The starting design was a nanobody modelled against a bacterial chorismate mutase.

Target sequence: MTVRCRGVRGATTCEANTREAILEATRELLEEMIAANGLTSDEIAGAFFTTTPDLNAEYPAVAARALGWSDTALLCGHEMAVPGGLAQCIRVLVLWNTTRNANELRHIYIRGARNLRPDLNR

Starting design: QLQLVESGGGLVQAGGSMRLSCAASGSISKDIMGWHRQAPGKQRELVAAIKGGKTYYDDSVKGRFTISRDNTKNTVYLQMNSLKVEDTAVYYCARTEIDDFHERLYWGQGTQVTVSS

This is the structural model for those sequences.
């Protein structure tokens, strides 16, 4: 089997623009992504986090460091403020070195972000 | 900007039937369309969704509700049968525009459904 770099997507919402709420929502999302896919930090090439502009009290990537992603390249930004987007939203793209096919990846949408992908199993 | 307009709500006796409609101002053929509901004091929850020919239902409505759409009329339907008092809620049409890189979510204004015992 050949190892290839695959993208795993995740999204959640956060109830308040506070450090504690952002980190808890991000921790929950990352743990769900880990459980569903079997992610280990040494296999992750990098992760990109975005928040909507209404969430700026803390970098969500801090939650990834707290989970032990100590050597993983992490980048945070705001998603583009295109009208009609889901508010108070945290998203992540994990670049994962895996032998799985793209259709075997479990993309995780939780909390209010479930409304973005009602077609995905929960 | 795409608009979603729900209709068909109202008062119905328990055990009865009702059909909701959601008219979109533009094409919905490539989108995920859905119905959500919000009862007083509760969070909005998914009821049903349709993507292409595939449908998805919350366990509480399986076998009783049917989602369908007519792409030529840009309209989504929710047929609700065997209605229960606990189905009382405001029902919202939802559209997820799936693109290569970002999902966009649109909501209608909602239509009240009241199921009396």

Residues are numbered sequentially along each chain, not by an antibody scheme. All structures and effects on binding were computed predictions, not measurements.

In the binder's CDR3 loop, Glu103 formed salt bridges with target Arg9, Arg91 and Arg117 and a hydrogen bond with target Tyr109. Its neighbour His102 hydrogen-bonded to target Glu79 and Arg91, while binder Thr96 and Leu105 met target Leu116. The target's Pro118 and Asp119 lay against a binder surface made of Ile32 in CDR1, framework Leu46, and Ala49, Lys51 and Tyr56 in CDR2. Framework His36 hydrogen-bonded to target Asn115.

Every edit was made to the binder, on the running best, which was initially this design.

## Variant 1

There was reason to expect that Ile32 to Val with Thr96 to Tyr weakened binding. Ile32 had rested against target Pro118 and Asp119, and Thr96 had hydrogen-bonded to the backbone of target Leu116. The variant could not be placed reliably and was dropped. A bulky ring may have crowded position 96, although neither edit was isolated.

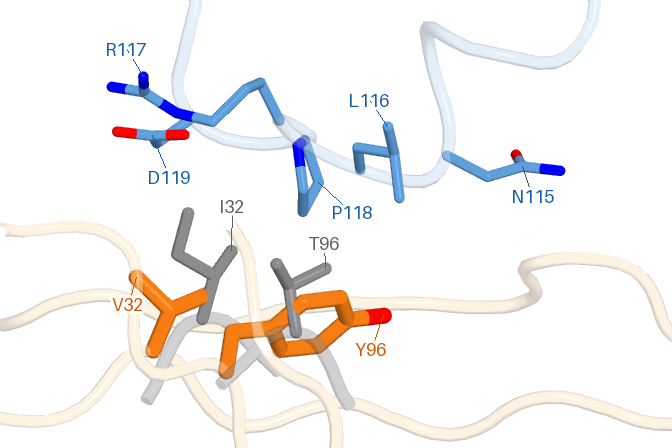
Thr96 to Tyr and Ile32 to Val, with old side chains gray, new ones orange, and target Asn115 through Asp119 blue. Only one of the repeated predictions is pictured each time, with dashes for its possible hydrogen bonds; some don't hold up in repeat predictions, and the text doesn't count them.

## Variant 2

Thr96 to Ile with Glu103 to Gln was computed to be strongly negative for binding and was discarded. No dependable binding arrangement emerged. Isoleucine lacks threonine's hydroxyl, and glutamine lacks the charge that had paired Glu103 with the target's arginines, so either loss could have contributed.

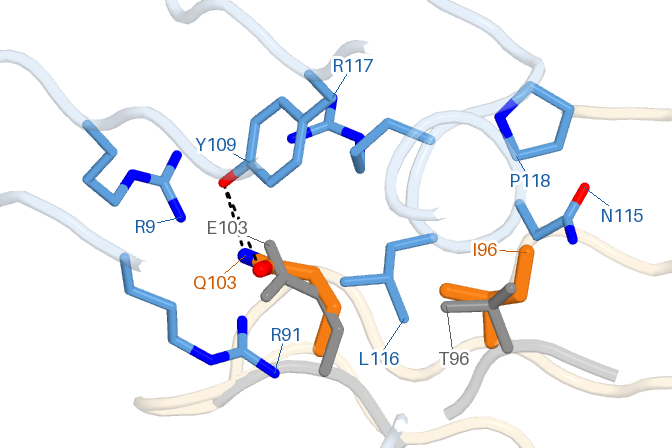
Glu103 to Gln and Thr96 to Ile, with target Arg9, Arg91, Tyr109 and Leu116.

## Variant 3

Predicted affinity after Phe101 to Pro stood level with that of the running best. In CDR3, phenylalanine had only grazed target Arg9, whereas the proline backbone hydrogen-bonded to it. Binder His102 added a backbone hydrogen bond to target Arg91, and binder Ile32 reached target Arg117. These contacts brought no clear advantage, and the edit was not kept.

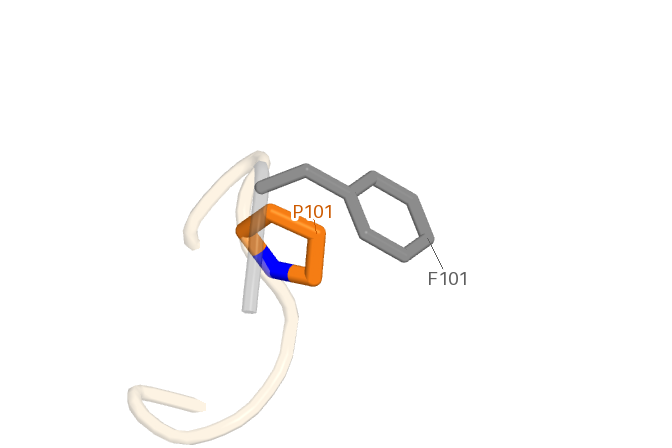
Phe101 to Pro, with no target residue close enough to draw.

## Variant 4

Arg104 to Trp with Leu105 to Met was modelled as a probable large impairment and was rejected. In CDR3, Leu105 had lain against target Leu116, while Arg104 had made no consistent contact. The variant's placement was uncertain. A more flexible methionine might have loosened the packing, or tryptophan might have reshaped the loop.

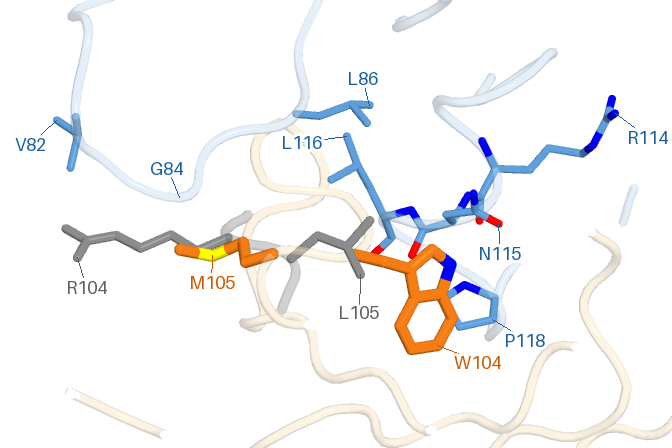
Leu105 to Met and Arg104 to Trp laid onto the earlier design's pose, with target Val82, Gly84, Asn115 and Leu116.

## Variant 5

His102 to Ser with Arg104 to Trp was expected to make binding much weaker and was not kept. The complex was again poorly defined. Serine is probably too short to reproduce histidine's hydrogen bonds with target Glu79 and Arg91, but the tryptophan shared with variant 4 was an equally plausible cause.

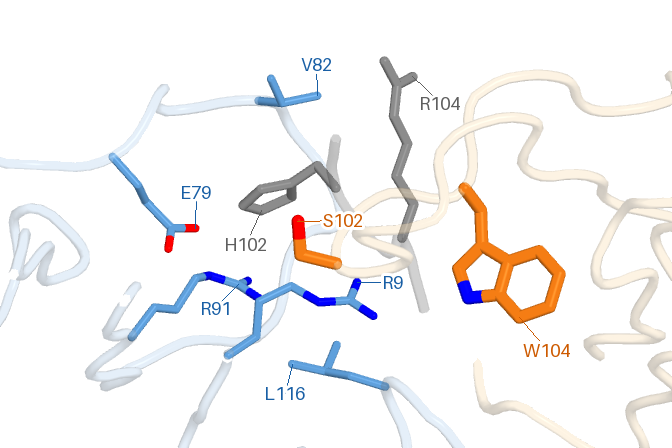
His102 to Ser and Arg104 to Trp, with target Glu79, Val82 and Arg91.

## Variant 6

Computed against the running best, Thr96 to Val with Ile98 to Leu was positive for binding. Valine, similar in shape to threonine but nonpolar, exchanged the hydrogen bond to target Leu116 for packing against that residue, which may have suited its hydrophobic side chain. Position 98 lost a marginal contact with target Arg117, and the backbone of binder Phe101 gained a hydrogen bond to target Arg9. Both edits were carried forward, their separate contributions unresolved.

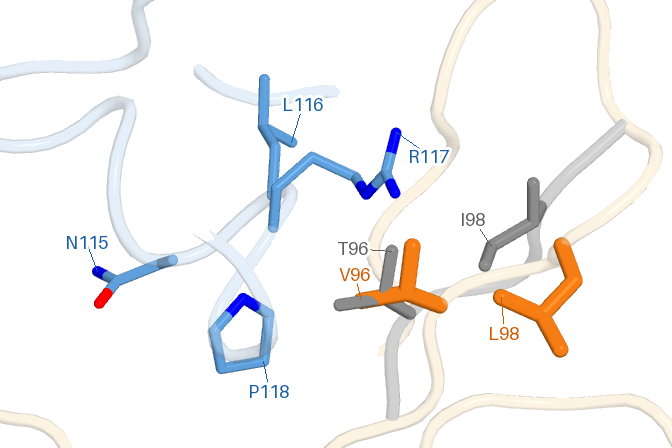
Thr96 to Val and Ile98 to Leu, with target Asn115 through Pro118.

## Variant 7

After Ile32 to Val and Tyr56 to Arg, predicted affinity roughly matched that of the running best. Valine preserved the contacts with target Pro118 and Asp119. Tyrosine had leaned on target Asp119, whereas arginine hydrogen-bonded to the target backbone at Pro118 and Leu120 and lay against the latter. Binder Lys51 lost its salt bridge to target Asp119, perhaps offsetting those gains. Neither edit was retained.

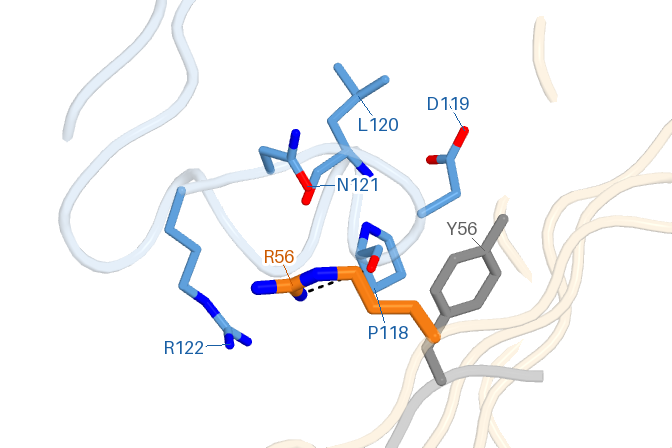
Tyr56 to Arg, with target Pro118, Asp119 and Leu120.

## Variant 8

For Tyr56 to Phe with Glu103 to Pro, the prediction was a severe impairment, and the pair was dropped. The binder had no reliable position on the target. Phenylalanine keeps the ring that had met target Asp119, so the likelier cause was proline, which restricts the backbone and cannot form salt bridges with target Arg9 and Arg91.

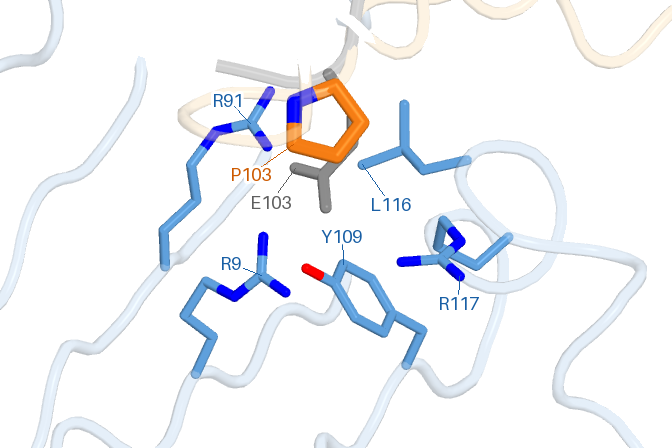
Glu103 to Pro, with target Arg9, Arg91 and Tyr109.

## Variant 9

There was reason to expect that His102 to Ser with Glu103 to Gln greatly weakened binding. Both original side chains had engaged target Arg91, through a hydrogen bond and a salt bridge respectively. Shortening one and neutralizing the other plausibly undid this polar cluster, though the model was too uncertain to show it. The variant was discarded.

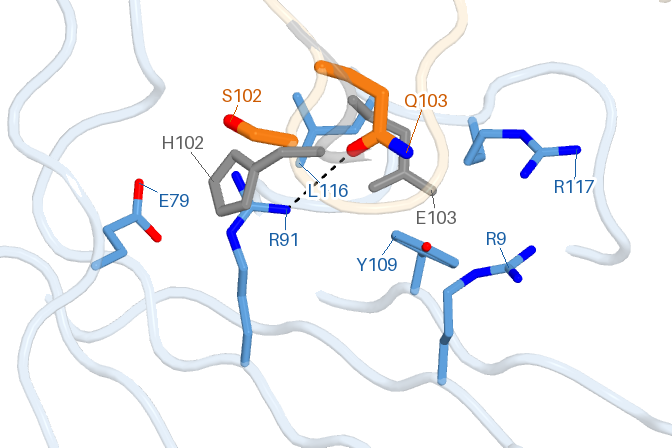
Glu103 to Gln and His102 to Ser, with target Arg9, Glu79 and Arg91.

## Variant 10

The computed outcome of Tyr56 to Ser with Arg104 to Tyr was strongly negative for binding, and neither edit was kept. No trustworthy complex was obtained. Serine removed the ring beside target Asp119. This was also another setback involving binder Arg104, suggesting that it mattered indirectly, perhaps to the shape of CDR3.

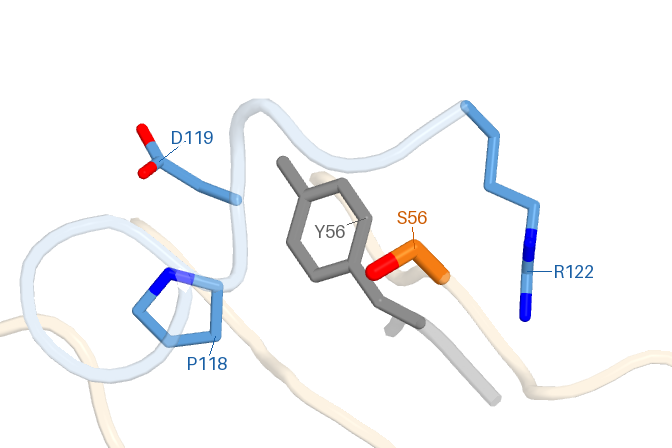
Tyr56 to Ser, with target Pro118, Asp119 and Arg122.

## Variant 11

Modelled affinity after Lys51 to Ile and Arg104 to Leu stood below that of the running best, so both were rejected. Isoleucine removed a positive charge near target Arg117, but gave up the salt bridge to target Asp119 and scarcely reached that residue. Leu104 brushed target Val82 through Gly84, and binder Leu105 gained a hydrogen bond with target Gly84, backbone to backbone. Binder Ile32 lost its packing against target Asp119, and binder Phe101 its hydrogen bond to target Arg9. The losses apparently outweighed the gains.

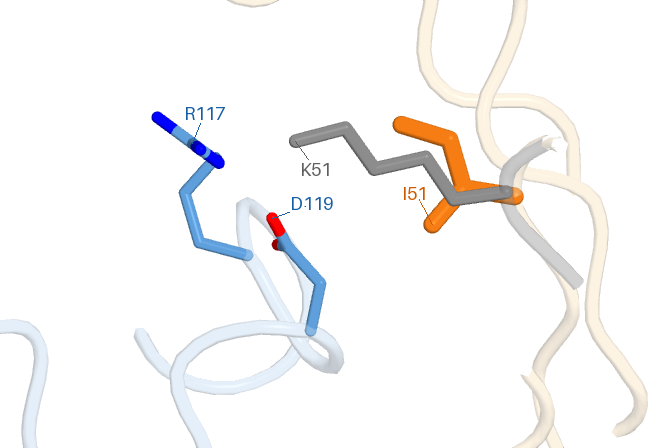
Lys51 to Ile, with target Arg117 and Asp119.

## Variant 12

Lys51 to Tyr with Glu103 to Phe was, by prediction, a major impairment and was set aside. Its binding geometry was unresolved. Large neutral rings replaced the charged partners of target Asp119, Arg9 and Arg91, probably leaving a poor match for this charged surface.

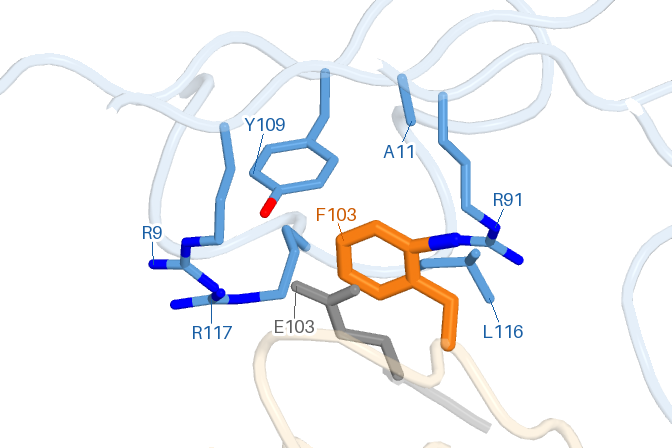
Glu103 to Phe, with target Arg9, Arg91, Tyr109 and Arg117.

## Variant 13

Ile32 to Glu with Lys51 to Gly was expected to make binding far weaker and was dropped. The model did not settle on a credible complex. Both original residues had touched target Asp119, and adding a negative charge there while removing a positive one may have turned attraction into repulsion.

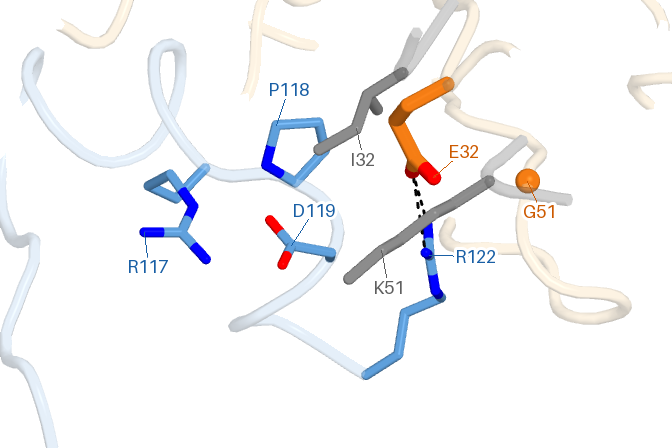
Ile32 to Glu and Lys51 to Gly, with target Arg117, Pro118 and Asp119.

## Variant 14

Asp100 to Gly with His102 to Asn was computed to be positive for binding. Asp100 in CDR3 had lacked a stable target contact, whereas glycine made a backbone hydrogen bond to target Arg9. Asparagine stayed against target Arg91, as histidine had, and hydrogen-bonded to it through the binder backbone. Binder Leu105 lost its packing against target Leu116. Glycine's flexibility may have helped the loop approach the arginines, but the edits were not separated. Both joined the running best.

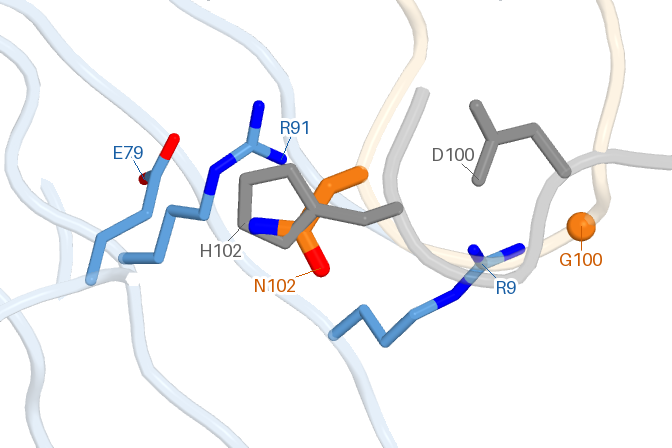
His102 to Asn and Asp100 to Gly, with target Arg9, Glu79 and Arg91.

## Variant 15

Predicted affinity after Phe101 to Pro stood above that of the running best, and the edit was kept. Phenylalanine had only skimmed target Arg9 and Arg91. Proline took over the backbone hydrogen bond to target Arg9 from binder Gly100, and binder Arg104 and Tyr106 came to rest against target Gly84. Because the same edit had been neutral in variant 3, proline's rigidity seemingly helped only in the remodelled loop.

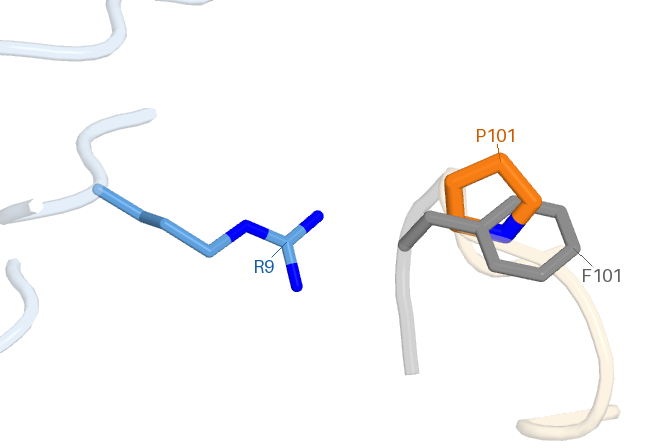
Phe101 to Pro, with target Arg9.

## Variant 16

Thr55 to Gly with Glu97 to Asp was modelled as a probable wash and was not adopted. Neither position 55 in CDR2 nor position 97 in CDR3 held a lasting target contact before or after, consistent with the flat result.

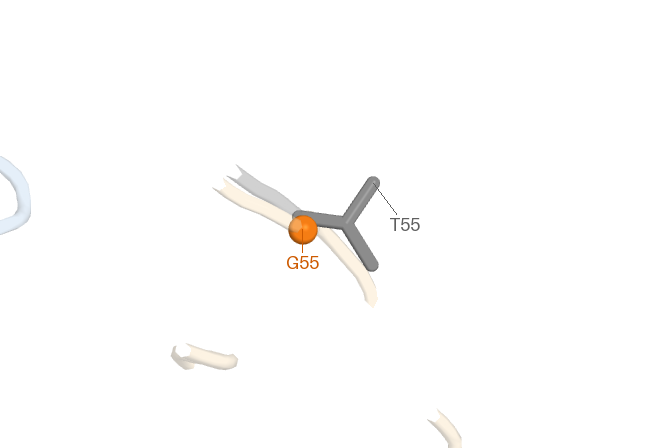
Thr55 to Gly, with no target residue near enough to show.

## Variant 17

Gly53 to Glu with Tyr56 to Phe was expected to make binding neither stronger nor weaker. Position 53 in CDR2 had no regular target partner in either form. Phenylalanine kept tyrosine's packing against target Asp119 but lost a contact with target Arg122, suggesting that the hydroxyl was dispensable. The running best was unchanged.

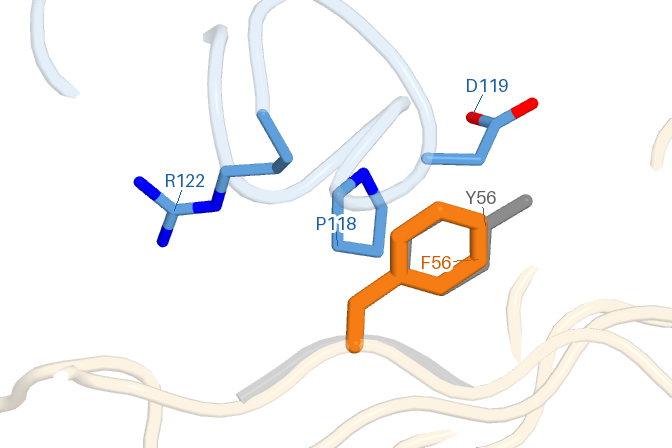
Tyr56 to Phe, with target Pro118, Asp119 and Arg122.

## Variant 18

Computed against the running best, Lys51 to Arg with Tyr56 to Phe was flat for binding and was not retained. Arginine reproduced both lysine's salt bridge to target Asp119 and its proximity to the like charge of target Arg117, so either basic residue appeared to serve. Phenylalanine again touched target Asp119 but not Arg122.

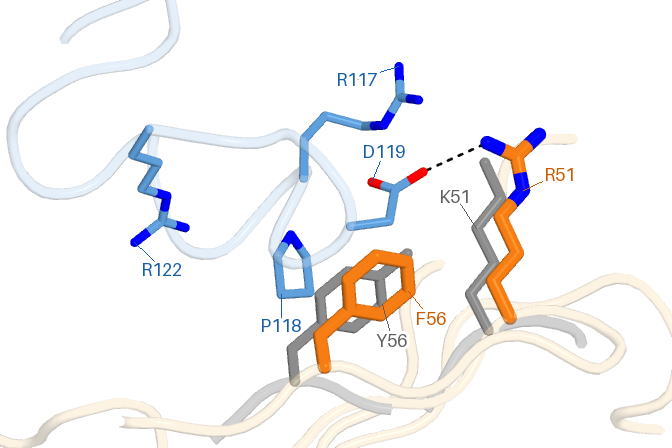
Lys51 to Arg and Tyr56 to Phe, with target Arg117, Asp119 and Arg122.

## Variant 19

After Glu97 to Asp and Asp99 to Ser, predicted affinity exceeded that of the running best, and both edits were kept. Neither CDR3 position engaged the target consistently before or after, so the contacts did not explain the gain. Glu97 to Asp had been part of a neutral pair in variant 16, which pointed tentatively to Ser99 or to the combination.

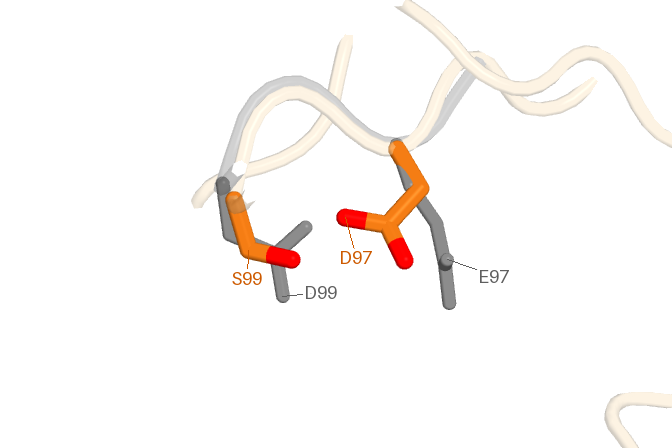
Glu97 to Asp and Asp99 to Ser, with no target residue within drawing range.

## The final design and the target's preferences

Variant 19 was the overall best, with a confidently modelled interface and predicted binding far better than at the start. Its edits all lay in CDR3: Thr96 to Val, Glu97 to Asp, Ile98 to Leu, Asp99 to Ser, Asp100 to Gly, Phe101 to Pro and His102 to Asn.

Final design: QLQLVESGGGLVQAGGSMRLSCAASGSISKDIMGWHRQAPGKQRELVAAIKGGKTYYDDSVKGRFTISRDNTKNTVYLQMNSLKVEDTAVYYCARVDLSGPNERLYWGQGTQVTVSS

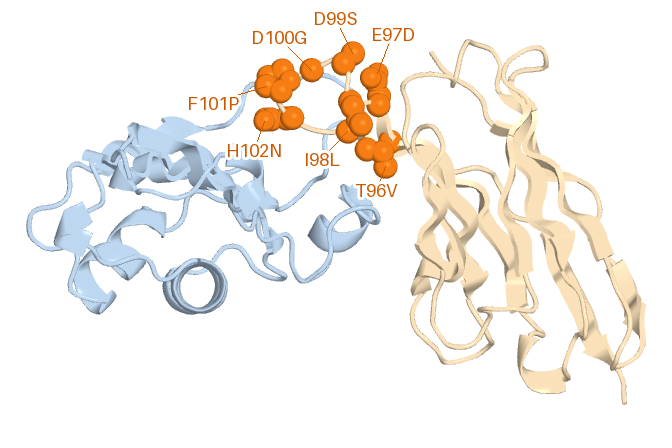
The final complex, with the target pale blue, the binder pale orange, and side chains that differ from the start as orange spheres.

The predictions favored glutamate at binder position 103, which in the final model formed salt bridges with target Arg91 and Arg117 and a hydrogen bond with target Tyr109. Every variant replacing it fared far worse, although each carried a second edit. Around it, they favored a small hydrophobic valine at 96 against target Leu116, glycine and proline at 100 and 101 presenting backbone to target Arg9, and a polar asparagine at 102 meeting target Glu79 and Arg91. Of these edits, only the proline was tested alone, and its benefit depended on the surrounding loop.

Facing target Pro118 and Asp119, the predictions favored a binder with an aliphatic residue at 32 and lysine or arginine at 51, and tolerated tyrosine, phenylalanine or arginine at 56. Binder His36, Leu46 and Ala49 also supplied packing but were never varied.

On the evidence of paired edits, the predictions argued against removing the charge at binder position 103 or 51, placing an acid at 32 or a bulky ring at 96, shrinking 56 or 102 to serine, and exchanging Arg104 for an aromatic or aliphatic side chain.